Scientist: The target is a DUF6504 domain-containing protein from Sulfobacillus: MDFYSELEDQSKSLVKVELKDRVPYRFWWHGQFHKIIRIIDYWRDVSEWWRGEPELWFWRVLTENQGVYELVCYPQSNQWWIYRVYD

The starting binder is an antibody Fv: VH: QVQLVQSGAEVKKPGASVKVSCKASGYTFTVYDMHWVRQAPGQGLEWMGYIDPKDGGTKYNEKFKGKATMTSDTSASTAYMELSSLRSDDTAVYYCARDNLLIGGFDYWGQGTTVTVSS VL: DIVMTQSPSTLSASVGDRVTITCKASQSIGKQLAWYQQKPGKAPKLLISDATKLQSGVPSRFSGSGSGTEFTLTISSLQPDDFATYFCQQGYISLLTFGQGTKLEIK

In silico complex, binder last:
Amino acid sequence: MDFYSELEDQSKSLVKVELKDRVPYRFWWHGQFHKIIRIIDYWRDVSEWWRGEPELWFWRVLTENQGVYELVCYPQSNQWWIYRVYD
Amino acid sequence: QVQLVQSGAEVKKPGASVKVSCKASGYTFTVYDMHWVRQAPGQGLEWMGYIDPKDGGTKYNEKFKGKATMTSDTSASTAYMELSSLRSDDTAVYYCARDNLLIGGFDYWGQGTTVTVSS
Amino acid sequence: DIVMTQSPSTLSASVGDRVTITCKASQSIGKQLAWYQQKPGKAPKLLISDATKLQSGVPSRFSGSGSGTEFTLTISSLQPDDFATYFCQQGYISLLTFGQGTKLEIK
Repeated sequence: MDFYSELEDQSKSLVKVELKDRVPYRFWWHGQFHKIIRIIDYWRDVSEWWRGEPELWFWRVLTENQGVYELVCYPQSNQWWIYRVYD
Repeated sequence: QVQLVQSGAEVKKPGASVKVSCKASGYTFTVYDMHWVRQAPGQGLEWMGYIDPKDGGTKYNEKFKGKATMTSDTSASTAYMELSSLRSDDTAVYYCARDNLLIGGFDYWGQGTTVTVSS
Repeated sequence: DIVMTQSPSTLSASVGDRVTITCKASQSIGKQLAWYQQKPGKAPKLLISDATKLQSGVPSRFSGSGSGTEFTLTISSLQPDDFATYFCQQGYISLLTFGQGTKLEIK
């Protein structure tokens, strides 16, 4: 069993994400803004629907400083967090 | 209907400067980054940098730092690129192009501005 | 820097031919590749993004394939309007780079 599930609350921290026309544009993380310059991938996932889990929207993004991040949100509440950091 | 209309051709002497404009219409100017691409005579395309018109932030290809300065005027929906200390090898066609993050490419281009630098 | 190398540099073909142009990246770029068409005196036109995604208004005879380091643009049945120069562009790192171009000529 994976000790750290991708959806477990204790491994996630909320981030402030700014949008342009419903597309993530930059986010505040670790004391600085990260400008998004490319959307590498975008997908939706409904994991554990038997538990009533809502649909999550995932965005894999490239930042101006060449970082790669996966952002995830609940689309109805505008709550975002970092799902994965590729550096 | 999205349009990018650039200023007209320029003939300049070495050492002068030139400011190329790119007027956008048909979309919300601040939503998309504006990129500049040059094409020397008979050559390929070369990326120069971009400006984010929402906050004025820029990123330059290192090759053009000190040569190019990118600005914008959001009230006029216009991006600008100024080239300084012109040399004959700055002779090229300069394009503005809109970057669309969701599509993943430059979906609209200006018609190009020819800058000719000759003595 | 990511170097994009296109082949061939020049391609002669006839109307109706199937044409394939290749683009090789100096390192993996995933699927972050775009193809542009440029006719003389005109701005480039985006044909394909994300290696395979055909843009609105682009004829279905155009297709893209590939991922990682090798990519192809295919025109299934060449038309007179398709004689142009084609450029690939990587979008994987912030220093954007284009291939050197492939000129597609009649005959």

Where does it sit?

Colleague: On a site made mostly of strands. I'll prefix heavy-chain residues with H: and light-chain residues with L:, leave target residues bare, and number each chain sequentially. H:D33 forms a salt bridge with K35, H:D52 with K20 and K35, and H:D55 with R26. H:L101 rests against I37 and R38, while the light chain reaches I40 and Q66. All structures and binding effects here are computed, and would take experiments to confirm.

Scientist: Call the best design so far the parent. True or false: the first trial, L:S94H/L:L96E, binds less tightly than the parent.

Colleague: False; predicted binding is roughly equal, so the parent stays. In CDR-L3, L:E96 forms a salt bridge with R38, which the leucine only grazed, and L:H94 is as peripheral as the serine was. L:Y92 also gains contact with L62. The cost of taking water away from the charges may offset their pairing.

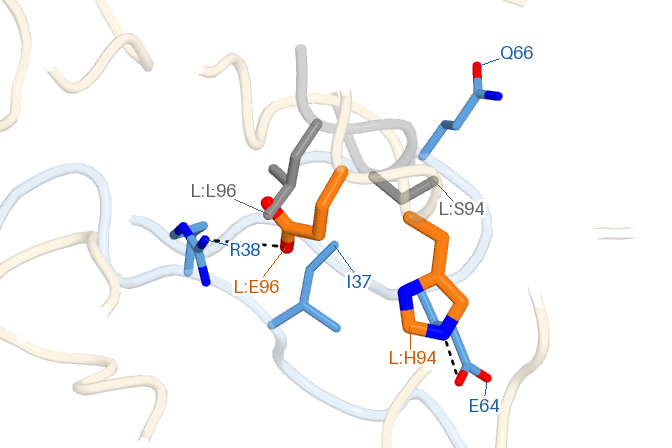
L:S94H/L:L96E near I37, R38, E64 and Q66, with old side chains gray, new ones orange and target residues blue. These views use one predicted model apiece and draw its polar contacts as dashes; the text goes by what most predictions agree on, which may be fewer bonds.

Scientist: If the parent acquires L:G91D, which way does binding move?

Colleague: Downward, the prediction says. The glycine lies just within reach of R38 and L62, and the variant has no reliable pose. Aspartate looks attractive beside arginine, but there may be no room to accommodate a carboxylate.

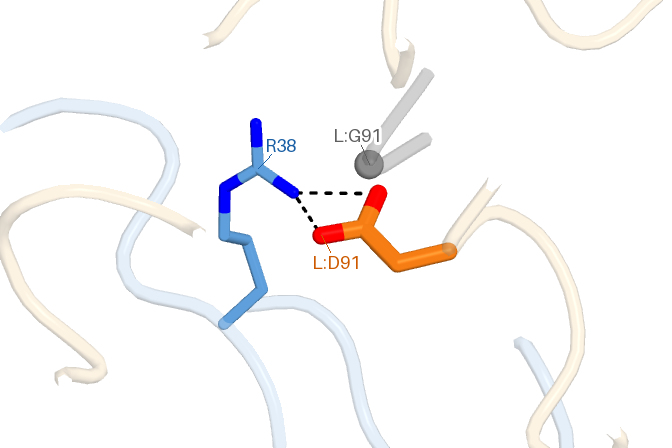
L:G91D beside R38.

Scientist: Would H:D52Q/L:I93L bind less well than the parent?

Colleague: Yes, it is predicted to, and it cannot be placed with confidence. Glutamine lacks the charge that H:D52, in CDR-H2, offers K20 and K35. That is a plausible cause, though the side chain against Q66 changes shape in the same trial.

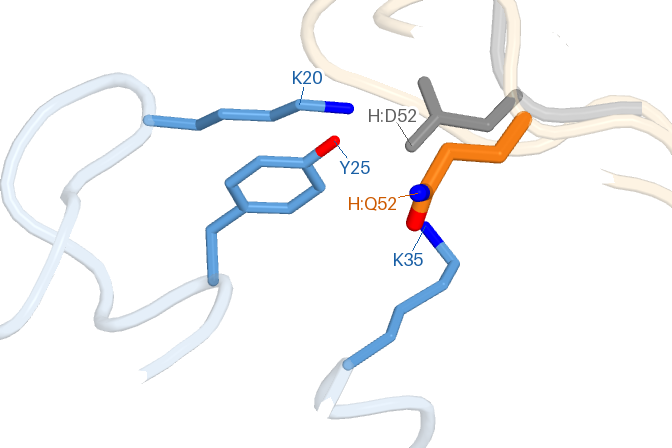
H:D52Q with K20, Y25 and K35, the variant laid onto the parent's pose.

Scientist: How does H:T30S/L:G91A fare?

Colleague: About equally in the prediction, so neither change is kept. H:T30 hydrogen-bonds to K20 through its backbone, which serine does too. L:A91 adds a methyl group against R38, so this position appears to tolerate a small neutral side chain.

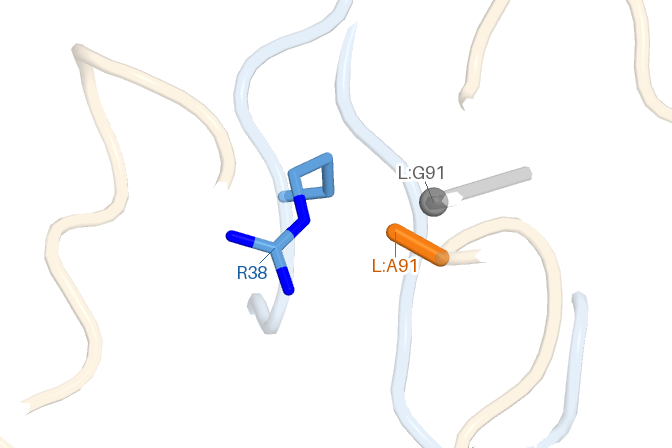
L:G91A beside R38.

Scientist: True or false: H:D99R/L:I93Q binds less tightly than the parent.

Colleague: False; it is predicted to bind more tightly and becomes the parent. The changed residues do much as before: H:R99 skims I37, and L:Q93 lies against Q66. Around R38, however, H:L101 trades packing for a backbone hydrogen bond, the H:I103 backbone adds another, and L:D50 gains a salt bridge. The benefit may come from this rearrangement, with neither change singled out.

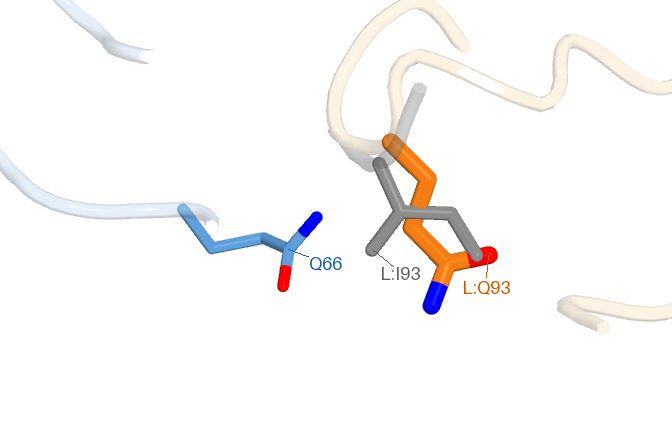
L:I93Q beside Q66, the old binder laid onto the new pose.

Scientist: Suppose this parent acquires H:V31D. Where does binding go?

Colleague: Probably nowhere; the prediction is flat and the parent stays. This CDR-H1 residue lies against D21 either way. Aspartate puts like charges close together, yet no net penalty shows, perhaps because K20 is also nearby.

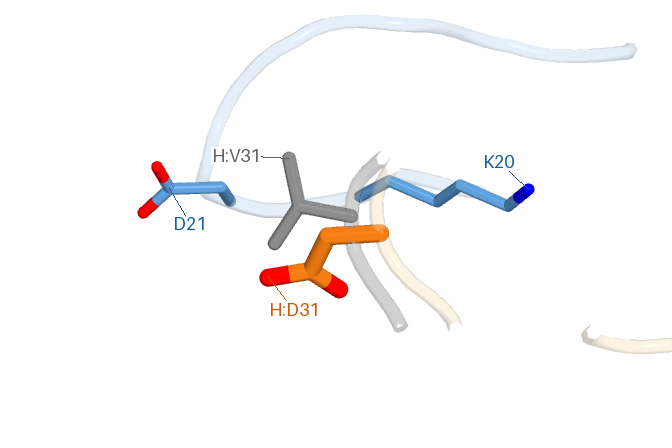
H:V31D with K20 and D21.

Scientist: Would L:Q93S bind less well?

Colleague: No, it is predicted to bind better, and it is carried forward. Glutamine rests on Q66, whereas serine only brushes I37 and Q66. The contacts don't explain the gain, though a small residue may let CDR-L3 settle more easily.

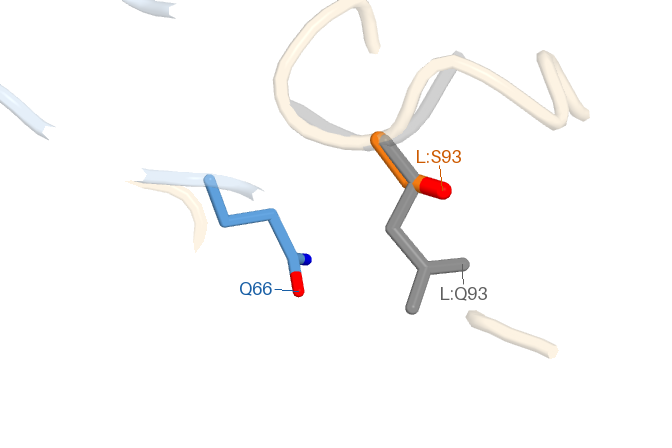
L:Q93S beside Q66.

Scientist: How does H:K54T/H:R99K/L:L96F compare with that parent?

Colleague: It fares better in the prediction, and all three changes are kept. H:K54 lay along K20 and Y25 and bonded to the backbone of L19; threonine instead hydrogen-bonds to K20, removing a positive charge beside that lysine. H:K99 bonds to the backbone of I37, which arginine hardly reached. L:F96 covers I37, where leucine had no steady contact, and H:L101 picks up Y25. Any of these could contribute.

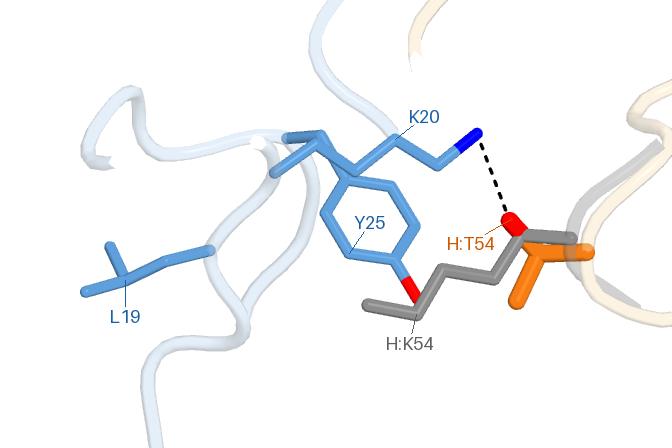
H:K54T with L19, K20 and Y25.

Scientist: True or false: H:N100R/H:I103R binds less tightly.

Colleague: True, far less tightly by prediction, with no dependable pose. In the parent's CDR-H3, H:N100 makes no consistent contact and H:I103 only grazes R38. Two more positive charges near R38 may repel it, or their bulk may distort the loop.

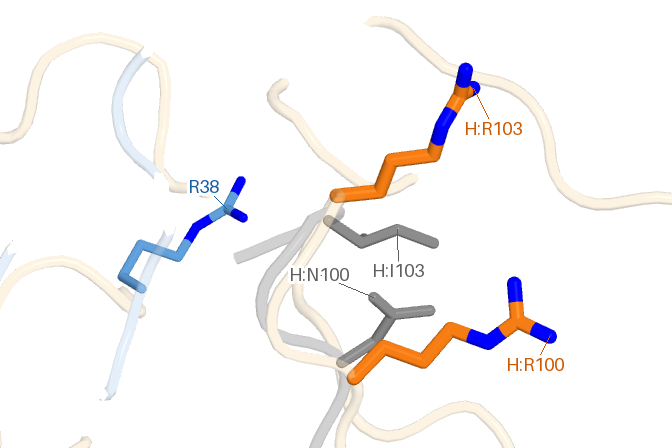
H:N100R/H:I103R near R38.

Scientist: If the parent takes on H:D52N/H:D55W, which way does binding move?

Colleague: Sharply downward in the prediction, and the pose becomes uncertain. These aspartates pair with K20, K35 and R26. Asparagine keeps the size without the charge, and tryptophan keeps neither, so losing those salt bridges is the likely cause.

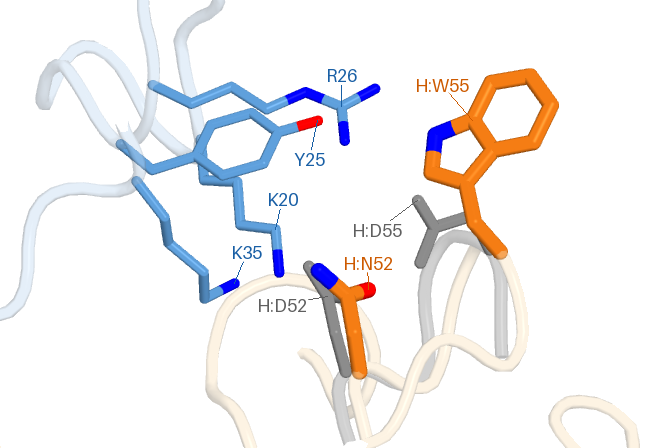
H:D52N/H:D55W with K20, Y25, R26 and K35, the variant laid onto the parent's pose.

Scientist: Would H:T30N/H:D55T/H:G104L bind less well?

Colleague: Yes, computed binding is weaker. H:N30 keeps the backbone bond to K20, and H:L104, like the glycine, scarcely meets R38. But H:T55 gives up the salt bridge to R26, and H:L102 loses its backbone bond to R38. Either loss could matter.

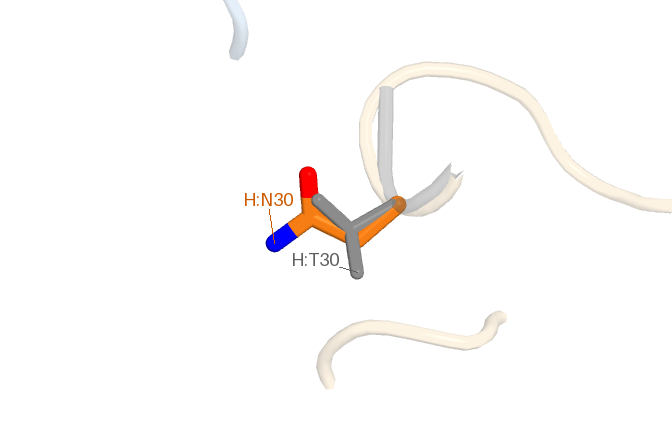
H:T30N, with no target residue close enough to be drawn.

Scientist: Briefly, how does H:V31D/H:K99D fare?

Colleague: Better, as modelled, and it becomes the parent. H:D99 replaces lysine's bond to the I37 backbone with a salt bridge to R38. H:D31 leans on K20, still close to D21, where valine rested. H:L101 gives up I37 and its bond to R38 for packing against V23 and I39, while H:L102 leaves V23 and L:Q32 meets R38. Since H:V31D alone made little difference, the new salt bridge is a tempting explanation, but that trial had a different parent. Leaving aspartate at H:99 was also part of an earlier gain, so its value may depend on its neighbours.

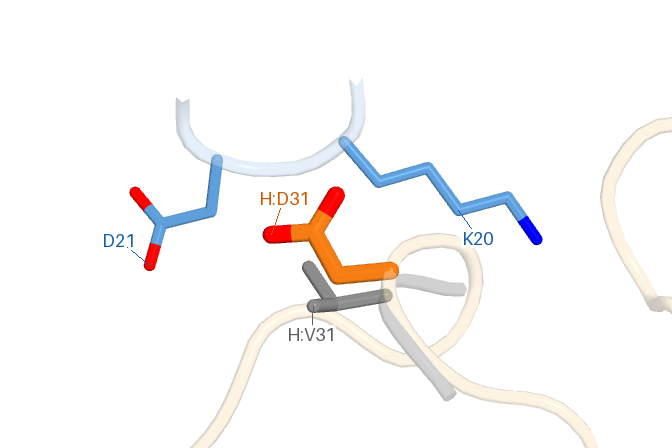
H:V31D with K20 and D21.

Scientist: True or false: H:D31S/H:N100E binds less tightly than this parent.

Colleague: True, according to the prediction. H:S31 swaps contact with K20 for a hydrogen bond to D21, and H:E100 loses asparagine's faint contact with R38. Relieving the like charges sounds helpful, but H:L101 also slips from V23 and I39 back to I37, which may outweigh it.

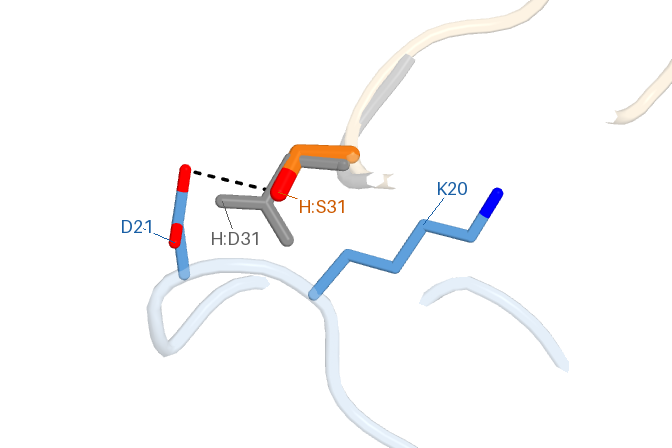
H:D31S with K20 and D21.

Scientist: Imagine the parent with H:L101Q/L:Y92F. Which direction does binding take?

Colleague: It is expected to stay flat, so the parent stands. H:Q101 loses leucine's packing against V23, Y25 and I39, but bonds to the backbone of P24, possibly in compensation, and keeps the backbone-to-backbone bond with I39. L:F92 contacts L62 and Q66 as tyrosine does, suggesting the hydroxyl is dispensable.

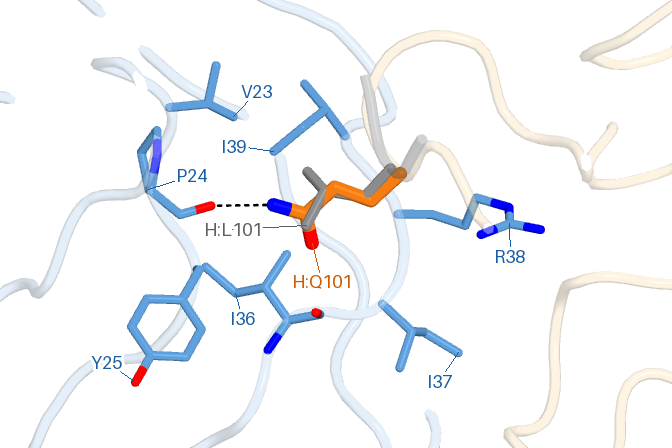
H:L101Q among V23, P24, Y25 and I36 through I39.

Scientist: Would H:D31V/H:G104P/L:I29T bind less well?

Colleague: Yes, far less well in the prediction. H:V31 hardly reaches K20, and neither residue at L:29 has a steady contact. H:P104 presses on R38, which glycine only skimmed. Despite some new contacts, H:L102 loses Y42, L:Y92 loses Q66 and L:F96 loses R38. Proline's constrained backbone may reshape CDR-H3, although this trial doesn't isolate it.

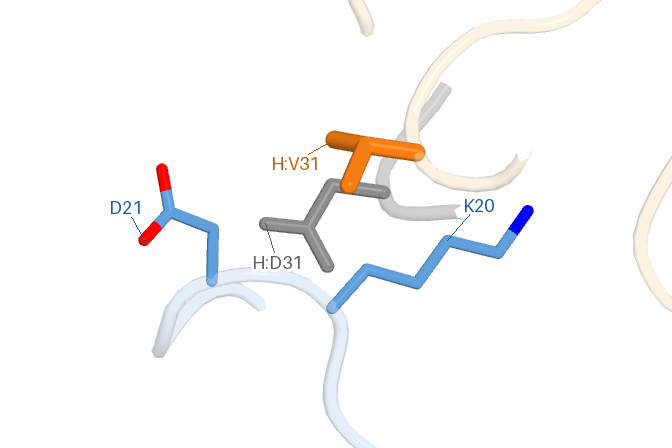
H:D31V with K20 and D21.

Scientist: How would you sum up H:D52S/H:L101F/L:F96L against the parent?

Colleague: It is predicted to fare far worse. H:F101 keeps leucine's contacts and adds P24, I36 and I37. However, H:S52 exchanges the salt bridges to K20 and K35 for a hydrogen bond to Y25, and L:L96 loses the ring's hold on I37 and R38. Broader packing in one spot apparently doesn't make up for those losses.

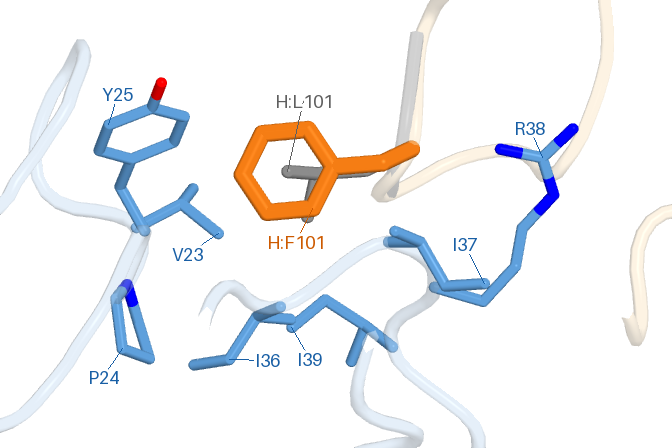
H:L101F among V23, P24, Y25 and I36 through I39.

Scientist: True or false: H:D99F/H:L101D/L:Y92N binds less tightly.

Colleague: True, and the computed drop is large. H:F99 touches R38 but cannot pair with its charge. H:D101 keeps the backbone bond with I39, yet shifts to I37 and R38 from leucine's largely nonpolar patch, a poor setting for a carboxylate. L:N92 loses most of tyrosine's contact with L62 and Q66, and L:F96 comes off I37 and R38. The cost may well be shared.

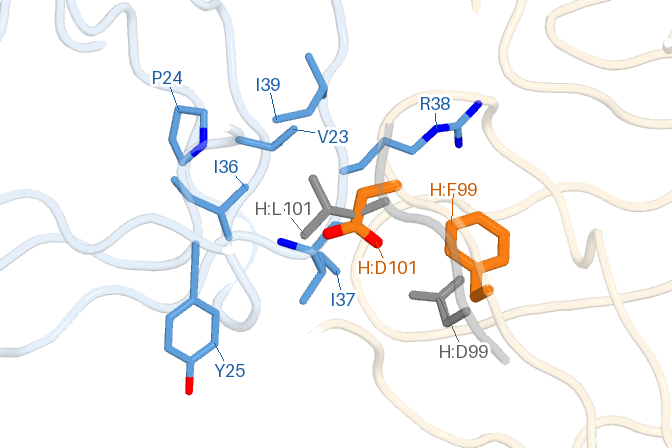
H:D99F/H:L101D with V23, P24, Y25 and I36 through I39.

Scientist: If the parent acquires H:D31M/L:S93V, where does binding move?

Colleague: Downward, by prediction. H:M31 stays against K20 with no like charge beside D21, and L:V93 rests on Q66, which serine only brushed. These contacts don't account for the decline, though it fits the earlier preference for serine over glutamine at L:93.

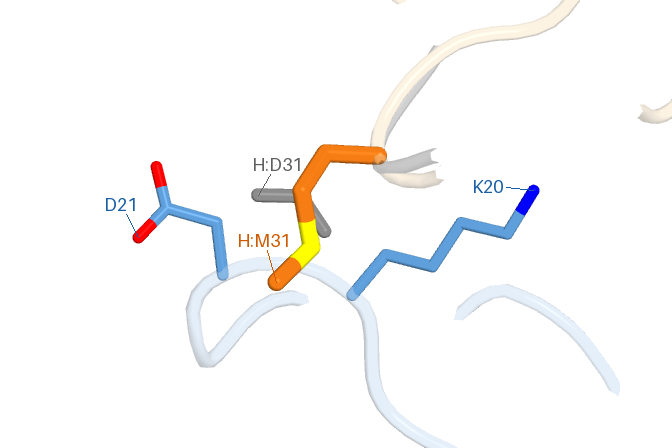
H:D31M with K20 and D21.

Scientist: Which design ranks highest overall?

Colleague: The parent that emerges from the H:V31D/H:K99D trial: VH: QVQLVQSGAEVKKPGASVKVSCKASGYTFTDYDMHWVRQAPGQGLEWMGYIDPTDGGTKYNEKFKGKATMTSDTSASTAYMELSSLRSDDTAVYYCARDNLLIGGFDYWGQGTTVTVSS VL: DIVMTQSPSTLSASVGDRVTITCKASQSIGKQLAWYQQKPGKAPKLLISDATKLQSGVPSRFSGSGSGTEFTLTISSLQPDDFATYFCQQGYSSLFTFGQGTKLEIK

It differs from the start by H:V31D/H:K54T/L:I93S/L:L96F, with H:99 back at aspartate. It is predicted to bind far better than the start, with a confidently modelled interface.

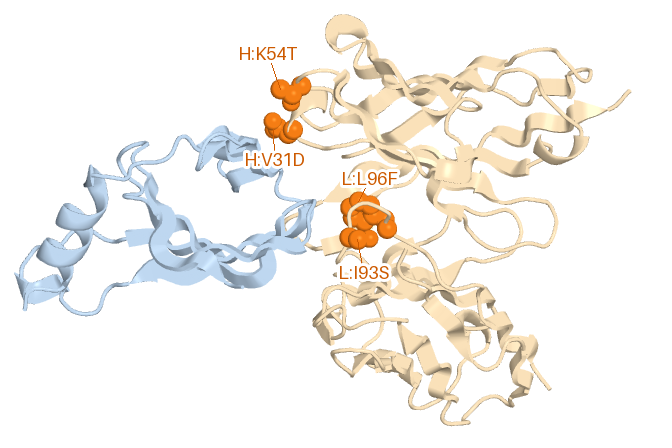
The whole final complex, target pale blue and binder pale orange, with side chains that differ from the start as orange spheres.

Scientist: So what does this target want from a binder?

Colleague: The predictions favor acids facing its basic residues: H:D33 and H:D52 for K20 and K35, H:D55 for R26 and, in the final setting, H:D99 for R38. K20 also takes hydrogen bonds from H:T54 and the H:T30 backbone, with H:D31 alongside.

Next to those charges, they favor nonpolar packing, with aromatic rings at L:96 against I37 and R38 and at L:92 against L62 and Q66, and H:L102 against I39 and Y42. H:101 pairs its backbone with I39 and appears to accept leucine or glutamine, while L:93 does best with a small serine.

They disfavor aspartate at L:91. They also disfavor variants that strip the CDR-H2 acids, remove the CDR-L3 rings, or put arginines at H:100 and H:103, aspartate at H:101, or proline or leucine at H:104, though those changes come in combinations and their separate costs are uncertain.